The starting design is a nanobody against the ribosomal RNA adenine methylase transferase N-terminal domain-containing protein of Candidatus Beckwithbacteria. All structures and binding outcomes here are computed, not measured.

Target sequence: MRKSILYNQNFFKDQRLVELIVRRLNIGPNDFVYEIGPGRGMITRELAKTAGKVVAVEIDPRLCLHLQVEFTANPQVKIINADWLNYRVPESNYKVFANIPFNLTAKIVNRLVTDRKFMEAFLVV

Starting nanobody, numbered sequentially rather than by an antibody scheme: QVQLQESGGGLVQAGGSLRLSCTASGRISGIKVVGWFRQAPGKDREFVAAIIWLSGSTDNAGSVKGRFTISRDNAKNTVYLQMNSLKPEDTAVYYCAALVPLPGSDYWGRVYWGQGTQVTVSS

In silico complex, binder last:
Amino acid sequence: MRKSILYNQNFFKDQRLVELIVRRLNIGPNDFVYEIGPGRGMITRELAKTAGKVVAVEIDPRLCLHLQVEFTANPQVKIINADWLNYRVPESNYKVFANIPFNLTAKIVNRLVTDRKFMEAFLVV
Amino acid sequence: QVQLQESGGGLVQAGGSLRLSCTASGRISGIKVVGWFRQAPGKDREFVAAIIWLSGSTDNAGSVKGRFTISRDNAKNTVYLQMNSLKPEDTAVYYCAALVPLPGSDYWGRVYWGQGTQVTVSS
């Protein structure tokens, strides 16, 4: 459990690998992406290059300040300080990218299945 | 409206210490987070540290972990950045920033900035 979490964090320290993953997921300029748990924005940076619109939902306001400052020049990226599980998504037909703790995976999957508003979801655990 | 004023910058030798201050005024009751950022010449602005206004919970960038400490003085509406074991690569303009939720917003906030204070670390 703890080793898997650290491996995932080290795995995503390589920006080139994140770029390849985003390309493989067929995310392009016509896509609207919700990112759950952006953290320090490694995946967010690649989504900002490829997606038409990104809404990154981050529960930690310290990370929100960091992210909002980093993406000031990227108007296609919006940073929301919220708990995804309590956030009412107003849009439909969006893709989901999530890098989340394993213990939250079941709750997030249940929410996505119940909402039925998303097109595709890509969960990294 | 929130106004932020930094102070405490200056010239210091490597290995030395400085304490930066960021004093908030105006409608400060809405501040959610205060952070420090820095920008060296020719570089992008870099996150340094942040503190949640009410709880005092902190986050530090890895590059300054163990050397810099962010803290808050409740009575003075002031956030500090204690910088120890300074290195020439810490040379930058240091900016204070505050995240304030917009009234009636859908989880959006506005970032207010100070004017910046220069820190120069000589060899």
């Amino acid at each position: 459990m703890r080793k898997s979490i650290l491996y995932n964090q080290n795995f995503f320290k390589d920006q080139r690998l994140v770029e390849l993953i985003v390309r493989r997921l067929n995310i392009g300029p016509n896509d609207f992406v919700y990112e759950i748990g952006p953290g320090r924005g490694m995946i967010t940076r690649e989504l900002a290059k490829t997606a038409g619109k990104v809404v990154a939902v981050e529960i930690d306001p310290r990370l929100c300040l960091h992210l909002q400052v980093e993406f000031t020049a990227n108007p296609q990226v919006k940073i929301i300080n919220a708990d995804w599980l309590n956030y009412r998504v107003p849009e439909s037909n969006y893709k989901v990218f999530a890098n989340i703790p394993f213990n939250l995976t079941a709750k997030i999957v249940n929410r996505l299945v119940t909402d039925r508003k998303f097109m595709e979801a890509f969960l990294v655990v | 409206q929130v106004q932020l004023q930094e102070s405490g910058g200056g010239l210091v030798q490597a290995g030395g210490s400085l304490r930066l201050s960021c004093t908030a005024s105006g409608r400060i009751s809405g501040i959610k987070v205060v952070g420090w950022f820095r920008q060296a010449p020719g570089k992008d602005r870099e996150f340094v540290a942040a503190i949640i206004w009410l709880s005092g919970s902190t986050d530090n960038a890895g590059s300054v972990k163990g050397r810099f400490t962010i803290s808050r003085d409740n009575a003075k509406n002031t956030v500090y950045l204690q910088m120890n074991s300074l290195k020439p690569e810490d040379t930058a303009v240091y900016y204070c920033a505050a995240l304030v939720p917009l009234p009636g917003s859908d989880y959006w906030g506005r970032v207010y900035w100070g004017q910046g204070t220069q820190v120069t670390v000589s060899s």

The binder covers the target helix running from P61 to V69, using all three CDRs and framework residues F37, F47 and W113. CDR3 also reaches the neighbouring target strand, K78 to A82. Mutations always refer to the binder.

The first mutant is D59->H + L99->N. In CDR2, D59 forms a salt bridge with target R40 and rests against R62; in CDR3, L99 lies on target L65. In this model, the pair appears to weaken binding. H59 touches target R62 and L63 without the salt bridge, and N99 trades L65 for a hydrogen bond to Q68. Losing either the charge pair or the hydrophobic contact could be responsible.

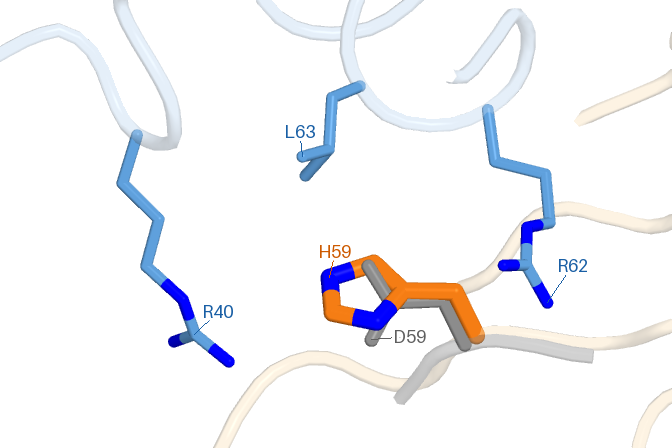
D59->H beside target R40, R62 and L63, with the old side chain gray, the new one orange and target residues blue. These views use one predicted model apiece and draw its polar contacts as dashes; the text counts only contacts that most of the models share.

V33->I + D59->T changes a CDR1 valine lying against target R62 and L65, along with the aspartate paired with R40. It is predicted to make a far looser binder than the current lead. No reliable pose emerges, so new contacts are unknown. Isoleucine may crowd the helix, and threonine cannot supply the charge.

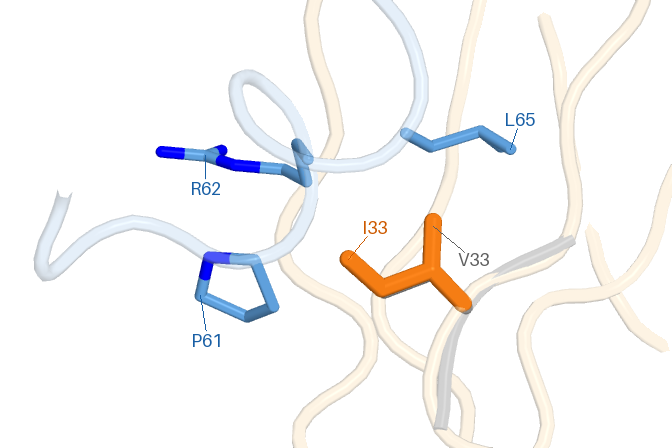
V33->I overlaid on the earlier design's pose, with target P61, R62 and L65.

L99->V + R110->K shortens the leucine on target L65 and replaces a CDR3 arginine that only grazes Q68. Given these mutations, the binder is expected to bind about as well as before. V99 keeps L65, while K110 has no lasting contact. Binder W108 gains target P61 and C64, and Y107 gains K78 but loses N81, A82 and Y87. These shifts may roughly cancel.

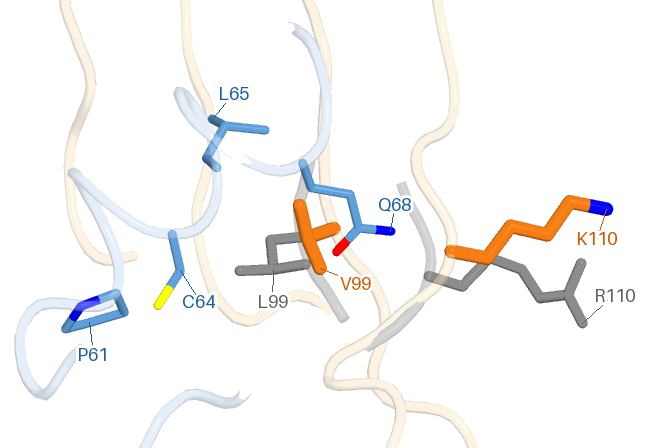
L99->V + R110->K, with target P61, C64, L65 and Q68.

Next comes I52->F + Y107->F. In CDR2, I52 sits against target P61 and R62. In CDR3, Y107 contacts target I80, A82 and Y87, and its backbone hydrogen-bonds to that of N81. The mutant is predicted to fall far short of the current lead. The model cannot place it with confidence; the added bulk at 52 and the missing hydroxyl at 107 are both suspects.

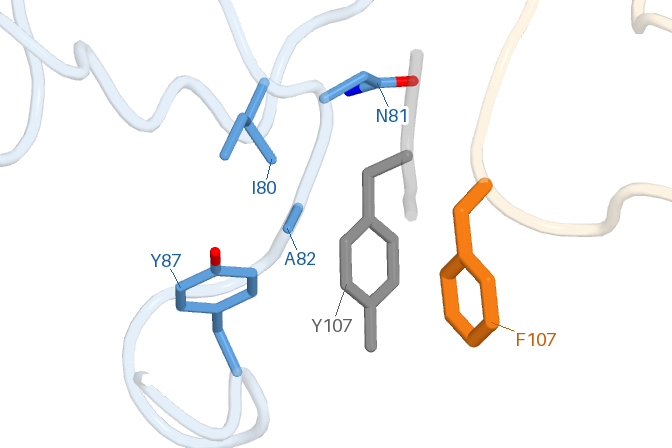
Y107->F overlaid on the earlier design's pose, with target I80, N81, A82 and Y87.

T58->F + L99->F puts rings at a CDR2 residue whose backbone hydrogen-bonds to target R62, and at the leucine on L65. Its modelled binding is judged far worse than the current lead's. It has no dependable pose, perhaps because one or both rings are too large to fit against the helix.

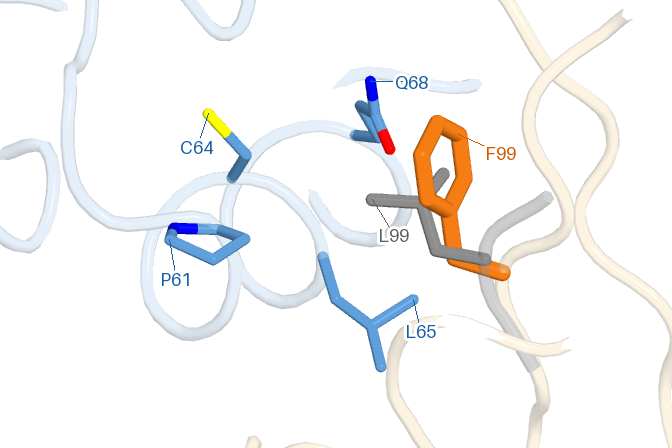
L99->F, with target P61, C64, L65 and Q68.

V33->L + I52->L alters two neighbours of target R62, the first also touching L65 and the second P61. Predicted affinity is far lower than the current lead's. Again the binder finds no convincing placement. Both positions stay hydrophobic, which suggests that size or branching matters here.

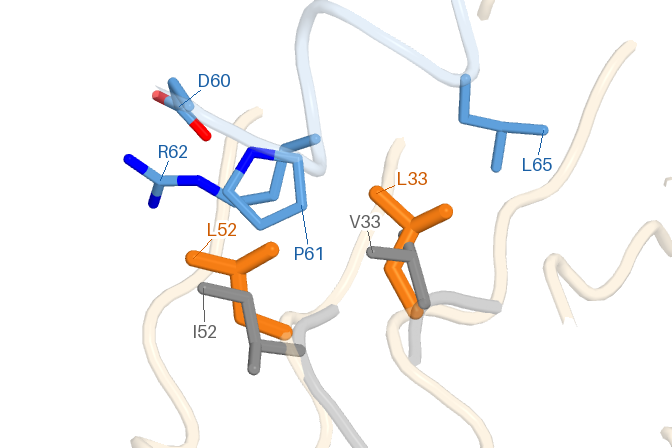
V33->L + I52->L overlaid on the earlier design's pose, with target D60, P61, R62 and L65.

W108->E + G109->P changes adjacent CDR3 residues: W108 leans on target K78, and the G109 backbone hydrogen-bonds to Q68. In this model, the pair appears to improve binding, and the mutant becomes the current lead. E108 stays against K78 and adds a salt bridge, while P109 keeps the Q68 bond; binder F37 loses target H66. Charge pairing and a stiffer loop are both plausible causes.

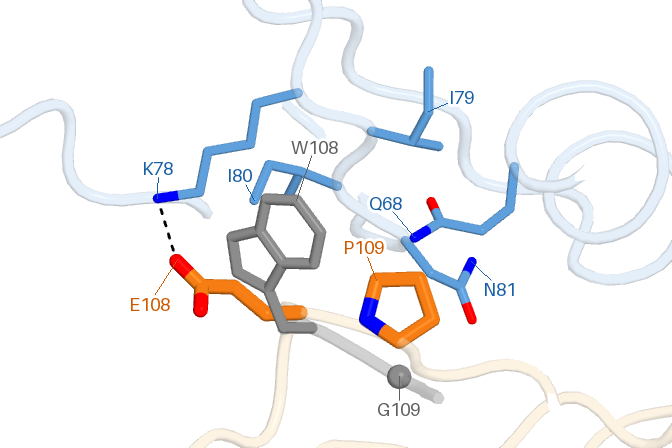
W108->E + G109->P, with target Q68, K78, I79, I80 and N81.

D59->Y + E108->W replaces the acids paired with target R40 and K78. This is expected to make a far looser binder than the current lead. Y59 hydrogen-bonds to R40 and touches R62 and L63; W108 lies on K78 and I80, while binder Y107 loses I80. The aromatic contacts apparently cannot make up for the lost salt bridges.

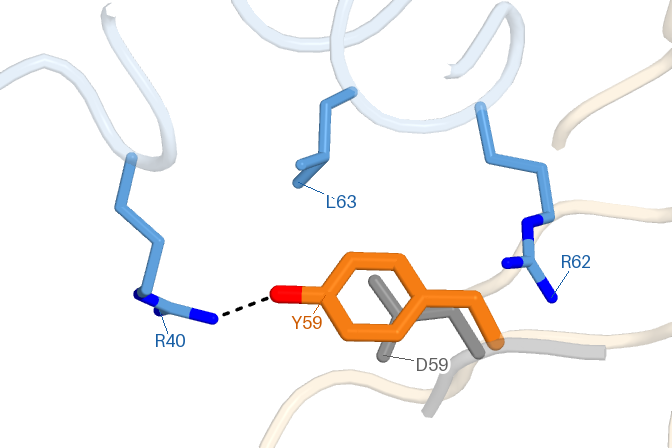
D59->Y, with target R40, R62 and L63.

In K32->Y + L99->V, the CDR1 lysine hydrogen-bonds to target N81 and the leucine touches C64 and L65. So changed, the binder is expected to bind far worse. Y32 meets target P61 but not N81, and V99 keeps only L65. Binder Y107 also loses its N81 bond, and V111 leaves Q68. Since V99 was tolerated earlier, suspicion falls on Y32, although the background differs.

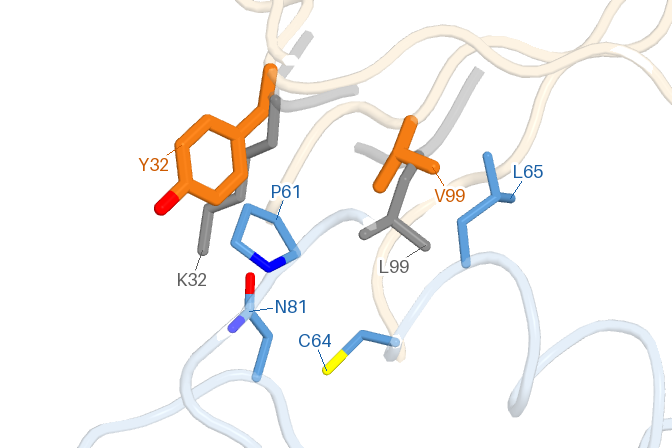
K32->Y + L99->V, with target P61, C64, L65 and N81.

V33->F + P109->Y enlarges the valine on target P61, R62 and L65 and replaces the proline bonded through its backbone to Q68. The mutant is predicted to trail the current lead badly, and no trustworthy pose results. A ring at 33 may collide with the helix, and tyrosine at 109 gives up proline's rigidity.

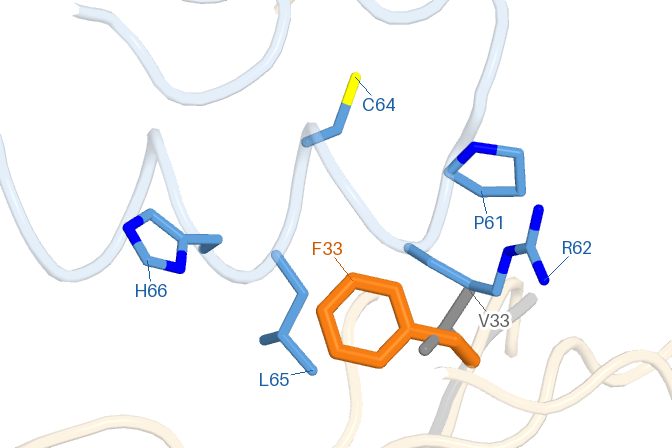
V33->F overlaid on the earlier design's pose, with target P61, R62, C64, L65 and H66.

A97->Y + P109->L changes an alanine at the base of CDR3 that just brushes target L65, plus the proline bonded to Q68. Its modelled binding is judged far worse. With no settled pose the cause is uncertain, but tyrosine may not fit at 97, or leucine may reshape the loop.

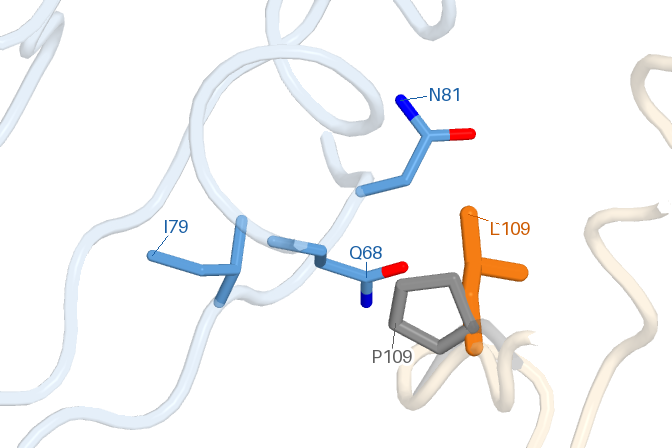
P109->L, with target Q68, I79 and N81.

V33->A + S57->A trims the valine on target P61, R62 and L65 and a CDR2 serine that skims R62. Predicted affinity is higher, so this mutant becomes the current lead. A33 keeps only P61, and A57 still skims R62, so the contacts do not explain the gain. Relief of crowding at 33 would fit the poor showing of every mutant with a larger residue there, though A57 may contribute.

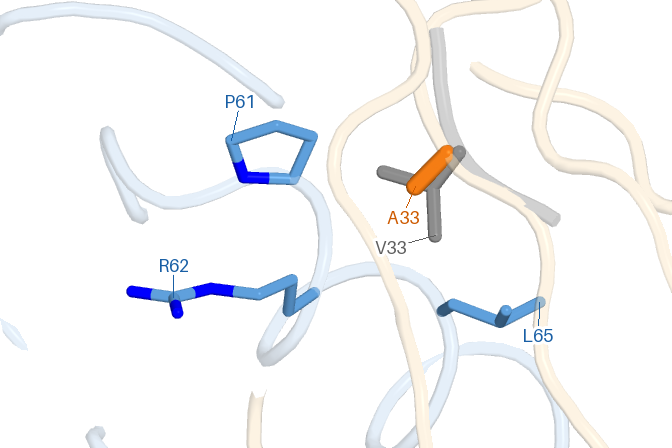
V33->A, with target P61, R62 and L65.

D59->G + Y107->F removes the side chain engaging target R40 and R62, and the hydroxyl of the tyrosine on I80, N81, A82 and Y87. In this model, the pair appears to leave binding far weaker. The binder adopts a different pose, with G59 making no stable contact and F107 touching target I80 and hydrogen-bonding to Q68 through its backbone. Either mutation may have loosened an anchor.

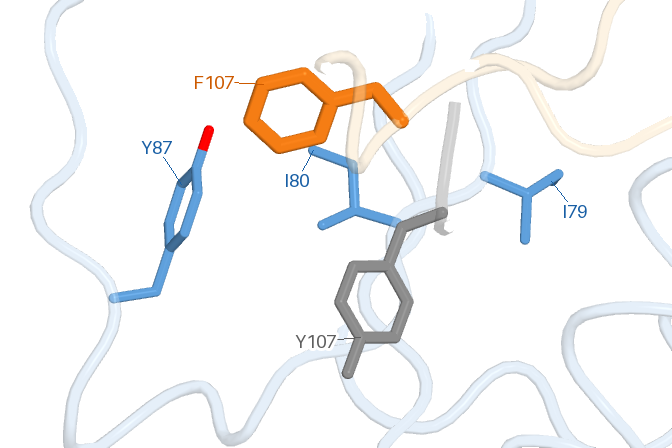
Y107->F, with the old binder overlaid on the new pose, beside target I79, I80 and Y87.

Y107->H + E108->G changes that same tyrosine on the target strand and the glutamate paired with K78. It is predicted to make a looser binder than the current lead. H107 only brushes target Q68 and K78, and G108 only K78 and I79. Binder P109 gains contact with Q68, but CDR3 seems to have lost most of its hold on the strand.

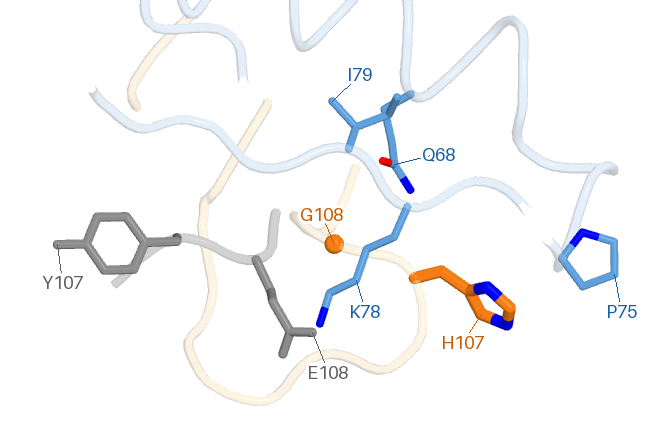
Y107->H + E108->G, with the old binder overlaid on the new pose, beside target Q68, P75, K78 and I79.

I28->T + L99->A changes a CDR1 residue with no persistent target contact and the leucine now spanning target P61, C64 and L65. Given these mutations, the binder is predicted to bind worse than the current lead. T28 makes no regular contact either, and A99 reaches only L65. Reduced hydrophobic coverage is the simpler explanation, though an indirect effect of T28 is possible.

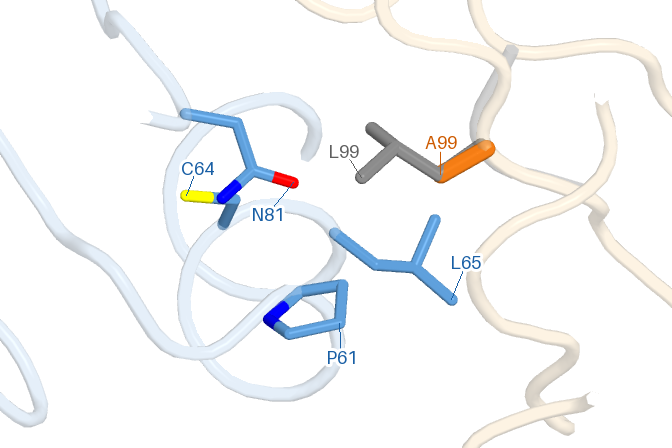
L99->A, with target P61, C64, L65 and N81.

The best design carries V33->A + S57->A + W108->E + G109->P. It is predicted to bind far better than the starting design, and its interface is modelled with confidence.

Final sequence: QVQLQESGGGLVQAGGSLRLSCTASGRISGIKAVGWFRQAPGKDREFVAAIIWLSGATDNAGSVKGRFTISRDNAKNTVYLQMNSLKPEDTAVYYCAALVPLPGSDYEPRVYWGQGTQVTVSS

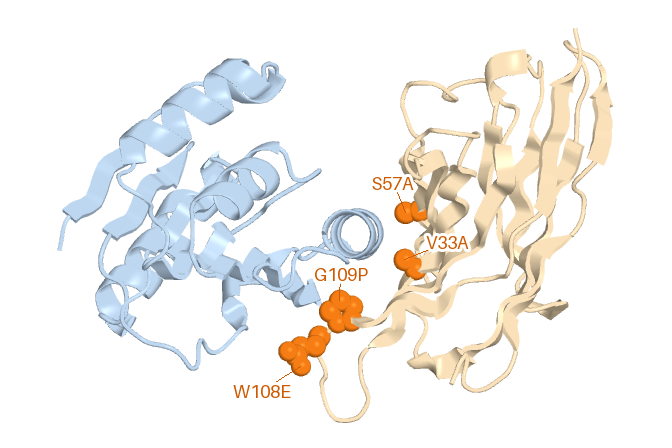
The whole final complex, with the target pale blue, the binder pale orange and side chains that differ from the start as orange spheres.

The predictions favor a close, largely hydrophobic fit over the target helix, flanked by acids: binder D59 for target R40, and E108 for K78. On the helix, they favor a small residue at binder 33, isoleucine at 52 and a medium aliphatic residue at 99, preferably leucine. Binder F37, F47, V111 and W113 complete the cover of target L65, H66, Q68 and V69, but remain untested. On the strand, they favor keeping binder K32 and Y107, both bonded to target N81, with proline at 109 in the adjoining loop.

The predictions argue against neutralizing either acid, replacing Y107, enlarging 33, or adding rings at 52, 58, 97 or 99. Every mutation was tried in a pair, so each single-position preference remains an inference.